Side-chain swaps in a nanobody against a SnoaL-like protein

The target is a SnoaL-like domain-containing protein from Cutaneotrichosporon, or possibly one domain of it.

Target sequence: MTNHNVSNINGDISPKISSLVQRLYSASDVGPAGHQHYVDLYAPDATLVMGPATFHGHDGILGWRQKGWEAVAGRTHICQGVFAGKNPNEVMMHGTVAYDMKDGTRKEGIEWAARLLTDGGDEPKIKFYQVFITQK

Starting nanobody, numbered sequentially: EVQLVESGGGLVQPGGSLRLSCAASGFTISTYDMAWFRQAPGKEREFVAESILGFLTAYGASVVGRFTMSRDDSKNTVYLQMNSLRAEDTAVYYCAARSFTSSSGDYEYWGQGTLVTVSS

In silico complex, binder last:
């Protein structure tokens, strides 16, 4: 098991969705060499919302990856809770993230919350992922 | 008409401070990456600071620890607080913007610049 710090899985969440959440945060912390692996977690028509920005499809999500890593040397997500949503394909999460910046500084304790929707396939893909995050 | 207007430049002694402002009009900065660049005479433009996706701020190696960028989306304005100024900080400072969803890494809007002179 990789060290990706996902804990407190609550409610009736299928093992496949739980695995997808764990893979999402592991892939989120891998730098530019991992952009395609991150994008592959999403359905081709998926929507990613990151704060005020919305990215559509694999090309849009790749753009998010590229932009999000321009100034960042490292990321460390801690997913502190995963909670079953209203529908079987919906989960809510919250946690923190730390960034090691290329300028040599470190930003930590940044809180986020998220909503994740998956498709209904045997190997679930992300259809929608929205992150509520701000830096103080 | 899209405009970025920098202000707050001037003459300051080494060790001093200045605060630059960049007021945007013709678009809202709430969905834009914003940045500061500078250009000294005879030198190439140098990255100073950027606010990425509304929640990340990064700095150039020559200014990290001394300069602080902030944004106020409600005033459609970004700021650069420059502390512990050095002669090497003398330059024209430019504000720049690009859409969060731009597929290019290039900044699409640029201001006219404000001159900062650090001289003993």
């Amino acid at each position: 098991m990789t060290n990706h710090n996902v804990s407190n899985i609550n409610g009736d969440i299928s093992p496949k969705i739980s695995s997808l959440v764990q893979r999402l945060y592991s892939a989120s912390d891998v730098g530019p060499a991992g952009h395609q692996h991150y994008v592959d977690l999403y359905a081709p028509d998926a929507t990613l919302v990151m704060g005020p920005a919305t990215f559509h499809g694999h090309d849009g999500i790749l753009g998010w990856r590229q932009k999000g890593w321009e100034a960042v040397a490292g990321r460390t997500h801690i997913c502190q809770g995963v909670f079953a949503g209203k529908n079987p394909n919906e989960v809510m999460m919250h946690g923190t993230v730390a960034y090691d910046m290329k300028d040599g500084t470190r930003k930590e304790g940044i809180e986020w919350a998220a909503r994740l929707l998956t498709d209904g396939g045997d190997e679930p893909k992300i259809k929608f992922y929205q992150v509520f995050i701000t830096q103080k | 008409e899209v405009q970025l207007v920098e202000s707050g430049g001037g003459l300051v002694q080494p060790g001093g401070s200045l605060r630059l402002s960049c007021a945007a009009s013709g678009f809202t900065i709430s969905t834009y990456d914003m940045a500061w660049f500078r250009q000294a005479p005879g030198k190439e433009r140098e990255f100073v600071a950027e606010s990425i996706l509304g929640f990340l701020t990064a700095y150039g190696a020559s200014v990290v620890g001394r300069f602080t960028m902030s944004r106020d989306d409600s005033k459609n304005t970004v700021y650069l607080q420059m502390n512990s100024l050095r002669a090497e900080d003398t330059a024209v400072y430019y504000c720049a913007a690009r859409s969060f969803t731009s597929s290019s890494g290039d900044y699409e809007y640029w201001g006219q610049g404000t001159l900062v002179t650090v001289s003993s």

All structures and effects described here are model predictions, plausible but untested by experiment.

Design 1. In the S30R/L53F/Y59Q variant, the predicted interaction with the target is strengthened. In CDR2, F53 keeps the leucine's contacts with target W64 and K67 and also reaches target F55, suggesting that a larger ring suits this partly aromatic surface. R30, like the serine, only grazes target P52, while Q59 loses the backbone hydrogen bond to target D103. No swap can be credited individually. This design becomes the parent, the best so far, on which further swaps are made.

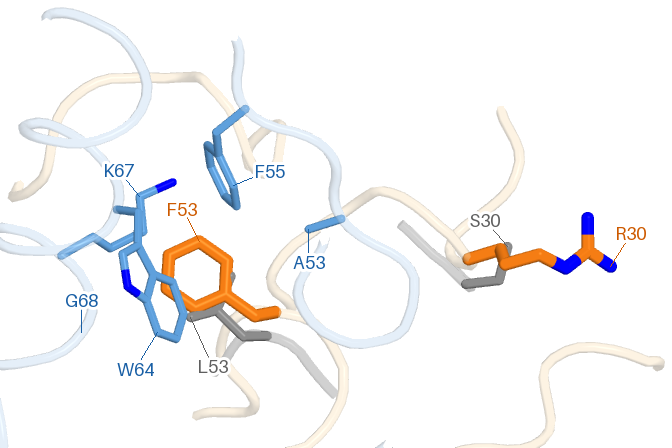
L53F and S30R near target A53, F55, W64, K67 and G68, with old side chains gray, new ones orange and target residues blue. Dashes in these pictures mark polar contacts in a single prediction; a bond that most other predictions lack is treated as absent in the text.

Design 2. The A58H mutant looks like an improvement in predicted binding. The CDR2 alanine hardly reaches target A71 and M101, whereas histidine rests against target A71 and D103. Binder F53 also gains contact with target G68. The larger, polar ring probably fills space that alanine leaves empty. H58 is carried forward.

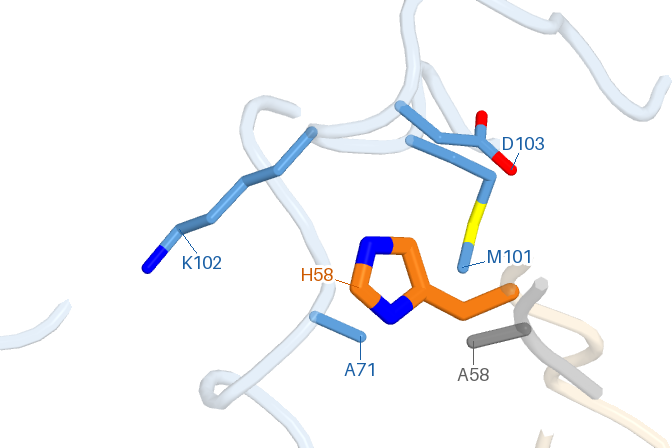
A58H with target A71, M101, K102 and D103.

Design 3. Following F55T, Q59N and S102Q, predicted binding is reduced. Binder F55 lies against target Y99, I133 and Q135, but threonine retains only Q135 and loses the backbone hydrogen bond to it. N59 and Q102 preserve the parent's backbone bonds to target D103 and K67, respectively. Lost hydrophobic packing at position 55 is the likeliest cause, though it is not isolated. The parent stands.

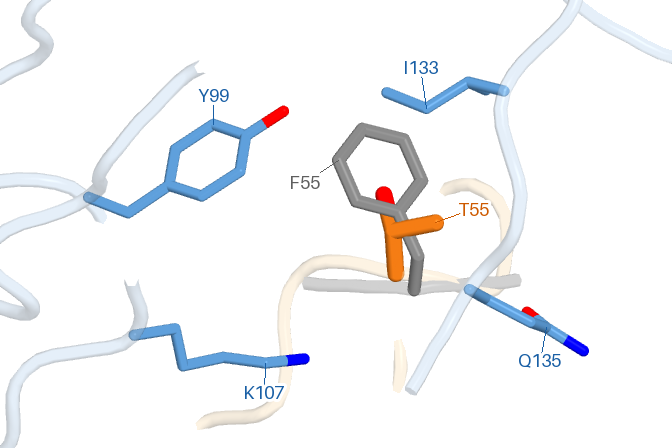
F55T with target Y99, K107, I133 and Q135.

Design 4. R98D carries a possible large affinity loss in the model. In CDR3, R98 forms a salt bridge with target E70 and lies against target K67 despite their shared charge. Aspartate gives up the bridge and scarcely contacts K67. A short, acidic side chain plausibly fits poorly near E70, even with a lysine nearby. The swap is discarded.

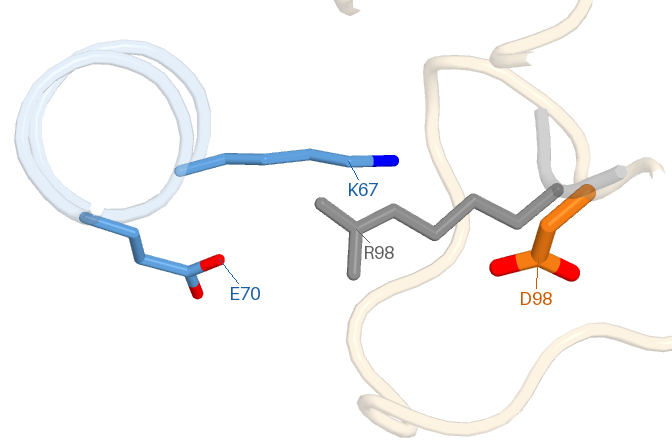
R98D with target K67 and E70.

Design 5. In the I52M/F53T/S104L variant, the predicted interaction is greatly weakened, and the model finds no reliable binding position. In the parent, I52 contacts target K67 and E70, F53 covers target F55, W64, K67 and G68, and S104 hydrogen-bonds to target E70. Threonine offers much less surface than phenylalanine, and the leucine side chain cannot hydrogen-bond, so either change could contribute. None of the swaps is kept.

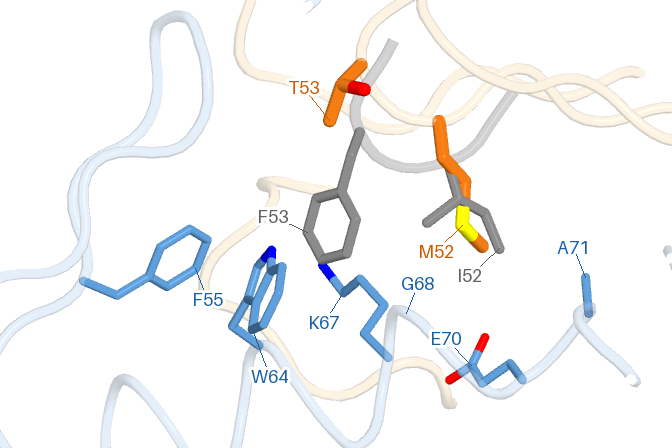
F53T and I52M laid onto the parent's pose, with target F55, W64, K67, G68, E70 and A71.

Design 6. The R98P mutant looks like a large step backward for predicted binding, and its placement on the target is uncertain. Proline removes the arginine's contacts with target E70 and K67. It also restricts the backbone and lacks an amide hydrogen, which may distort the adjoining CDR3 residues that bond to target K67. The parent is unchanged.

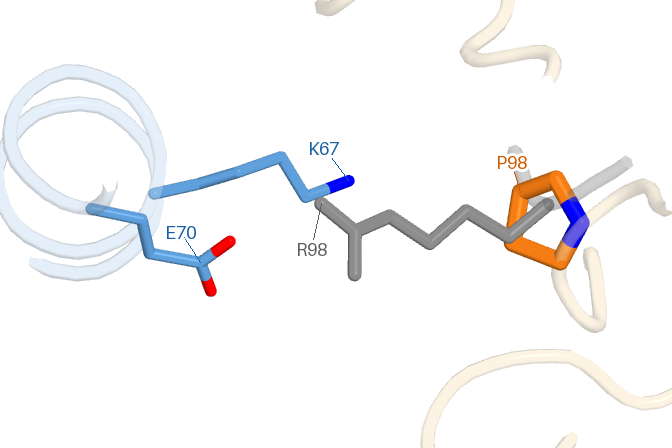
R98P laid onto the parent's pose, with target K67 and E70.

Design 7. Following Q59H, R98H and T101F, predicted binding is sharply reduced, with no dependable model of the complex. The replaced residues supply a backbone bond to target D103, the salt bridge to target E70 and packing against target F55, respectively. A mostly neutral histidine is unlikely to reproduce the bridge, and phenylalanine may crowd the threonine's site, but these effects cannot be separated. The parent is retained.

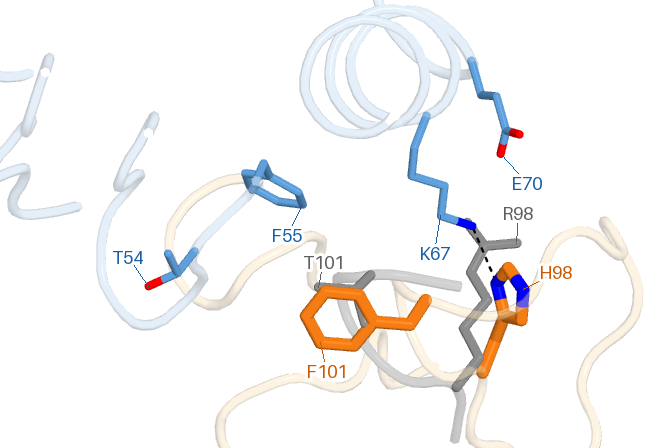
T101F and R98H with target T54, F55, K67 and E70.

Design 8. For F55E/L56P/T57F, the model points to a large affinity loss and cannot settle on a binding position. In the parent, binder F55 contacts target Y99, I133 and Q135, L56 contacts target G68, V72 and Y99, and T57 makes only glancing contacts. A charge on this largely hydrophobic patch and a proline in the middle of CDR2 are both plausible liabilities. These swaps are dropped.

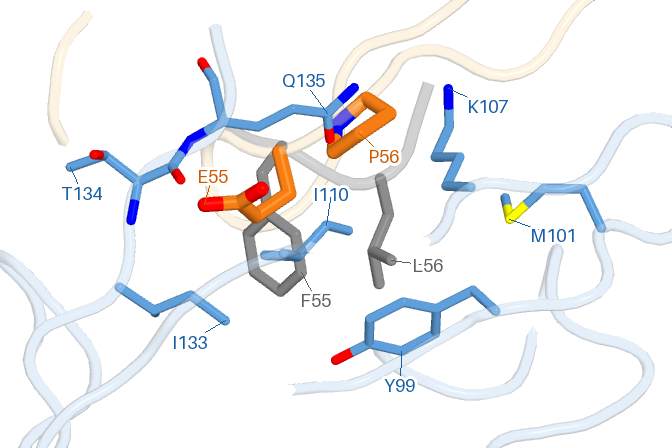
F55E and L56P laid onto the parent's pose, with target Y99, M101, K107, I133 and Q135.

Design 9. In the R98I/S99A/F100M variant, the predicted interaction is strengthened. I98 loses the salt bridge to target E70, showing that it is dispensable in this combination, and only brushes target K67. A99 and M100 keep their backbone bonds to K67, and M100 still covers target P52 and A53. Binder F55 gains target T134 but loses its bond to target Q135, and binder I52 withdraws from K67.

Two like-charge pairings disappear, binder R98 with target K67 and binder E50 with target E70. Reduced repulsion may contribute, although R98D also removes both and fares poorly, so it cannot be the whole explanation. This design becomes the parent.

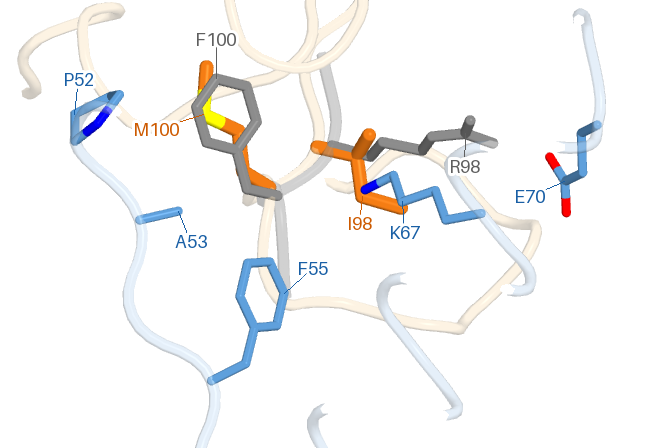
F100M and R98I with target P52, A53, F55, K67 and E70.

Design 10. The R30F/T31I/M100W mutant looks like a major setback in predicted binding and has no reliable placement. All the replaced residues lie against target P52, and M100 also contacts target A53 and bonds to target K67 through the backbone. Bulky hydrophobic groups converging on this loop may crowd it, though no single swap is isolated. The parent stands.

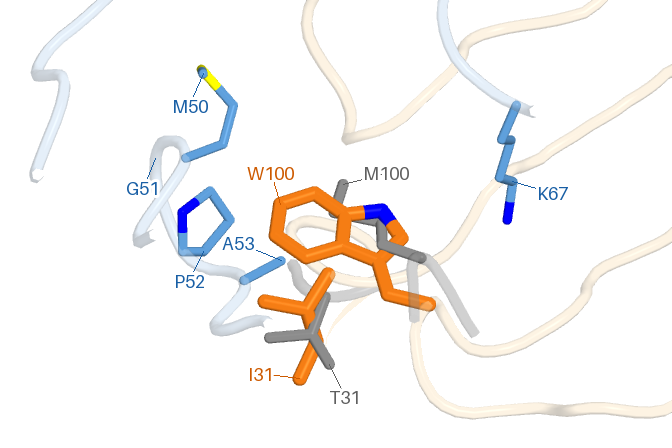
M100W and T31I laid onto the parent's pose, with target M50, G51, P52, A53 and K67.

Design 11. Following R30Y, I52N and I98F, predicted binding is strongly reduced, and the complex is not modelled with confidence. In the parent, R30 rests on target P52, while I52 and I98 only skim target A71 and K67, respectively. Such sparse contacts do not explain the loss, and poor accommodation of the new rings is only a possibility. The swaps are not kept.

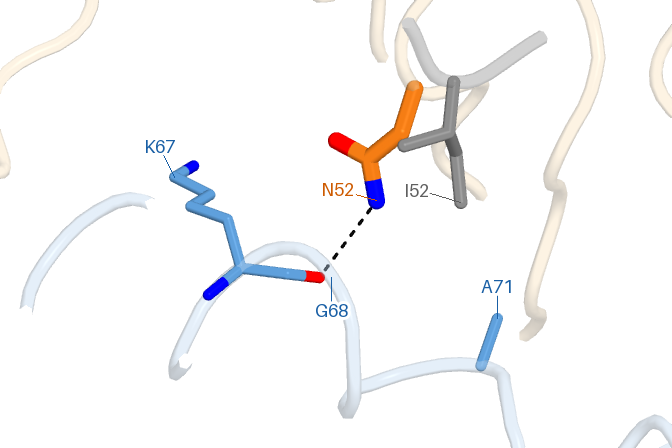
I52N with target K67, G68 and A71.

Design 12. F55M/M100V/T101K carries a possible large affinity loss, with no convincing predicted arrangement on the target. The swaps remove the ring lying on target Y99 and I133–Q135, shorten the side chain over target P52 and A53, and introduce a charge where threonine meets target F55. Any of these could loosen the packing. The parent is unchanged.

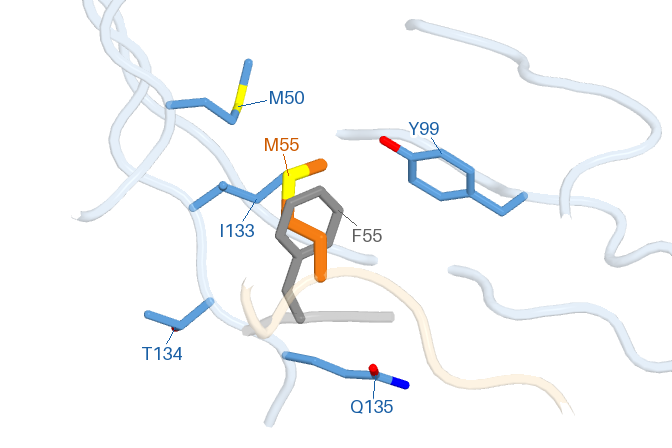
F55M laid onto the parent's pose, with target M50, Y99, I133, T134 and Q135.

Design 13. In the I52T/Q59N/G105K variant, the predicted interaction is strengthened. In CDR3, K105 forms a salt bridge with target E70, where glycine has no consistent contact. N59 keeps the backbone bond to target D103, and T52 gives up a marginal contact with target A71. Binder F55 and H58 lose contact with target T134 and D103, respectively. Pairing E70 again, now from a different position, is the most plausible benefit, although it is not tested alone. This design becomes the parent.

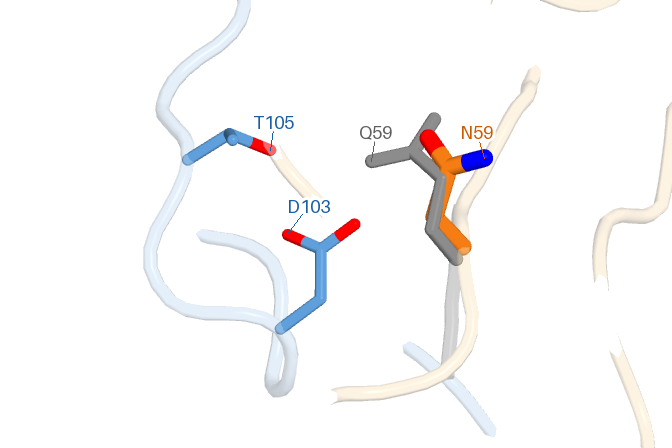
Q59N with target D103 and T105.

Design 14. The R30I/F55I/I98Y mutant looks like a large step backward in predicted affinity. I30 still meets target P52, and I55 adds target T134 and Q135 to the phenylalanine's contacts with Y99 and I133. Y98 lies against target K67 more fully than isoleucine does, and binder T52 now reaches it too. The contacts do not account for the result, illustrating that touching more residues need not improve a design. The parent stands.

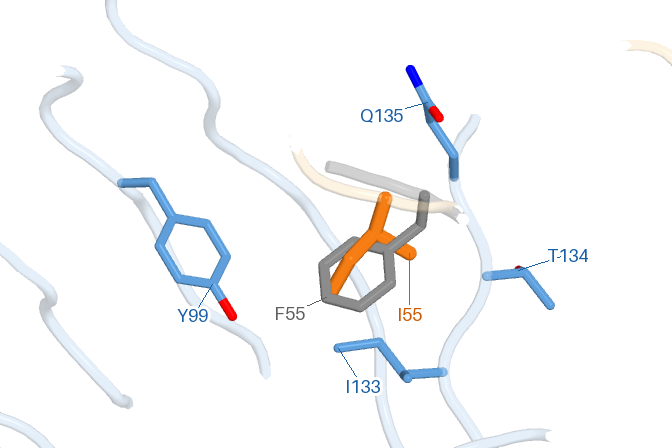
F55I with target Y99, I133, T134 and Q135.

Design 15. Following L56Y, I98A and S102T, predicted binding is greatly reduced, and the nanobody's position becomes uncertain. In the parent, L56 nestles against target Y99, M101 and K107, I98 grazes target K67, and S102 makes a backbone bond to K67. Tyrosine may be too large for the leucine's site, though the CDR3 swaps could also be responsible. None is carried forward.

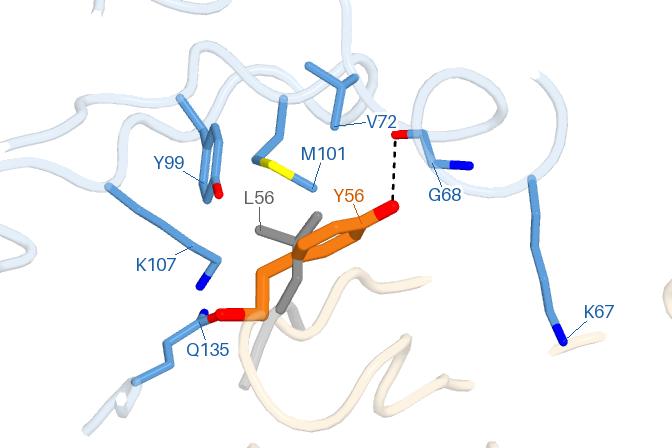
L56Y with target V72, Y99, M101, K107 and Q135.

Design 16. For R30S/N59Y/M100F, which restores three starting residues, the model indicates a large affinity loss. S30 retreats to a faint contact with target P52, and F100 keeps target A53 but loses P52. The backbone bonds from positions 59 and 100 persist, while binder T57 loses a hydrogen bond to target K107. Thinner coverage of P52 and the lost bond may both matter. The parent is retained.

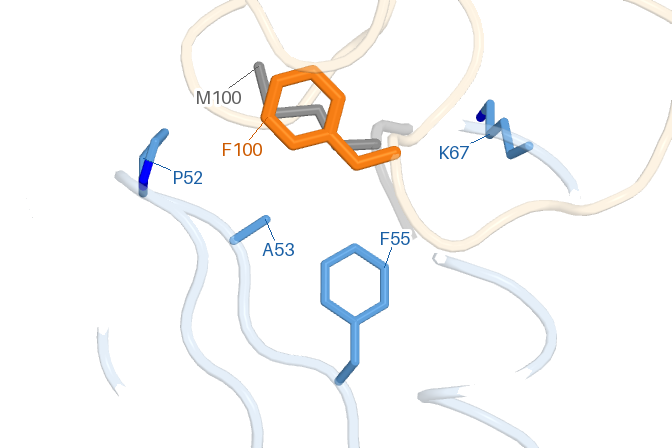
M100F with target P52, A53, F55 and K67.

Design 17. In the L56S variant, the predicted interaction is greatly weakened. Serine loses the leucine's packing against target Y99, M101 and K107 and only brushes target K107, Q135 and K136. Binder F53 also moves from target W64, K67 and G68 to target M50, G51 and P52. This single swap suggests that a well-fitted hydrophobic residue at 56 holds CDR2 in place. Leucine stays.

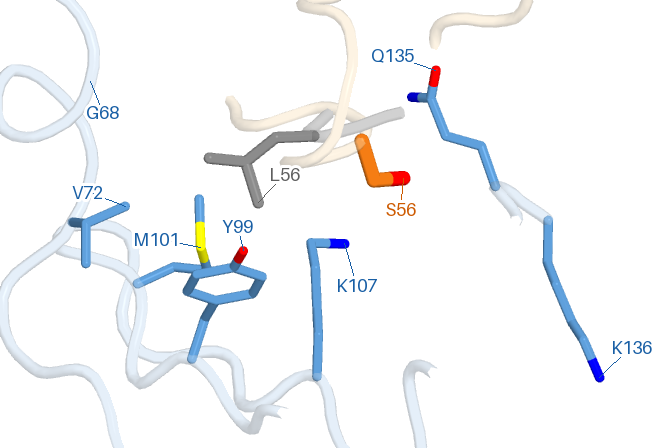
L56S with target V72, Y99, M101, K107, Q135 and K136.

Design 18. The H58R/N59H/K105H mutant looks like a step backward in predicted binding. R58 keeps target A71 but loses target M101, and H105 touches target E70 without the lysine's salt bridge. H59 preserves the backbone bond to target D103, while binder T57 loses a bond to target K107. The missing charge pair and reduced packing are both plausible causes. The parent stands.

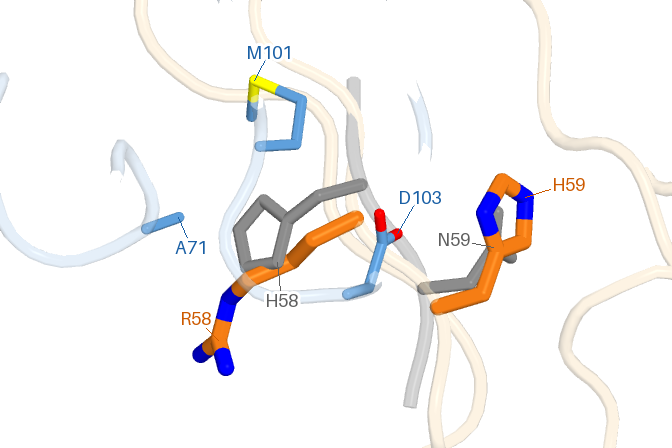
H58R and N59H with target A71, M101 and D103.

Design 13 is the best overall, carrying S30R, I52T, L53F, A58H, Y59N, R98I, S99A, F100M and G105K relative to the start. Its predicted binding is far better than that of the starting nanobody, with moderate confidence in the modelled interface.

Final nanobody: EVQLVESGGGLVQPGGSLRLSCAASGFTIRTYDMAWFRQAPGKEREFVAESTFGFLTHNGASVVGRFTMSRDDSKNTVYLQMNSLRAEDTAVYYCAAIAMTSSSKDYEYWGQGTLVTVSS

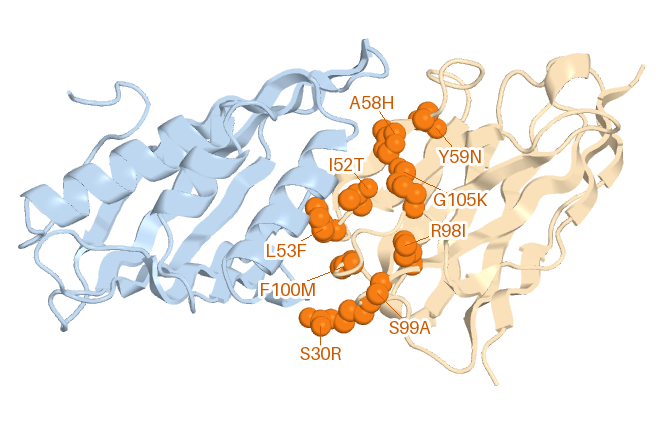
The final complex, with the target pale blue, the nanobody pale orange and side chains that differ from the start as orange spheres.

The predictions favor a hydrophobic CDR2, with phenylalanine at 53 against target W64, K67 and G68, phenylalanine at 55 against target Y99 and I133, and leucine at 56 against target Y99, M101 and K107. Histidine at 58 is preferred over alanine beside target A71 and M101. These preferences are best supported at 56 and 58, where swaps are tested alone.

The favored polar contacts pair binder D33 with target K67 and binder K105 with target E70, and hydrogen-bond binder T57 to target K107. Backbone bonds link binder 99, 100 and 102 to target K67, and binder 59 to target D103, and these persist with several different side chains. Binder R30, T31 and M100 cover target P52, while the small binder T101 rests on target F55.

The predictions argue against serine at 56 and against aspartate or proline at 98, where the best design has isoleucine. More tentatively, since the evidence comes from combined swaps, they disfavor replacing the phenylalanines at 53 and 55, placing aromatic rings at 30 or 98, crowding target P52, and giving up the positive charge at 105.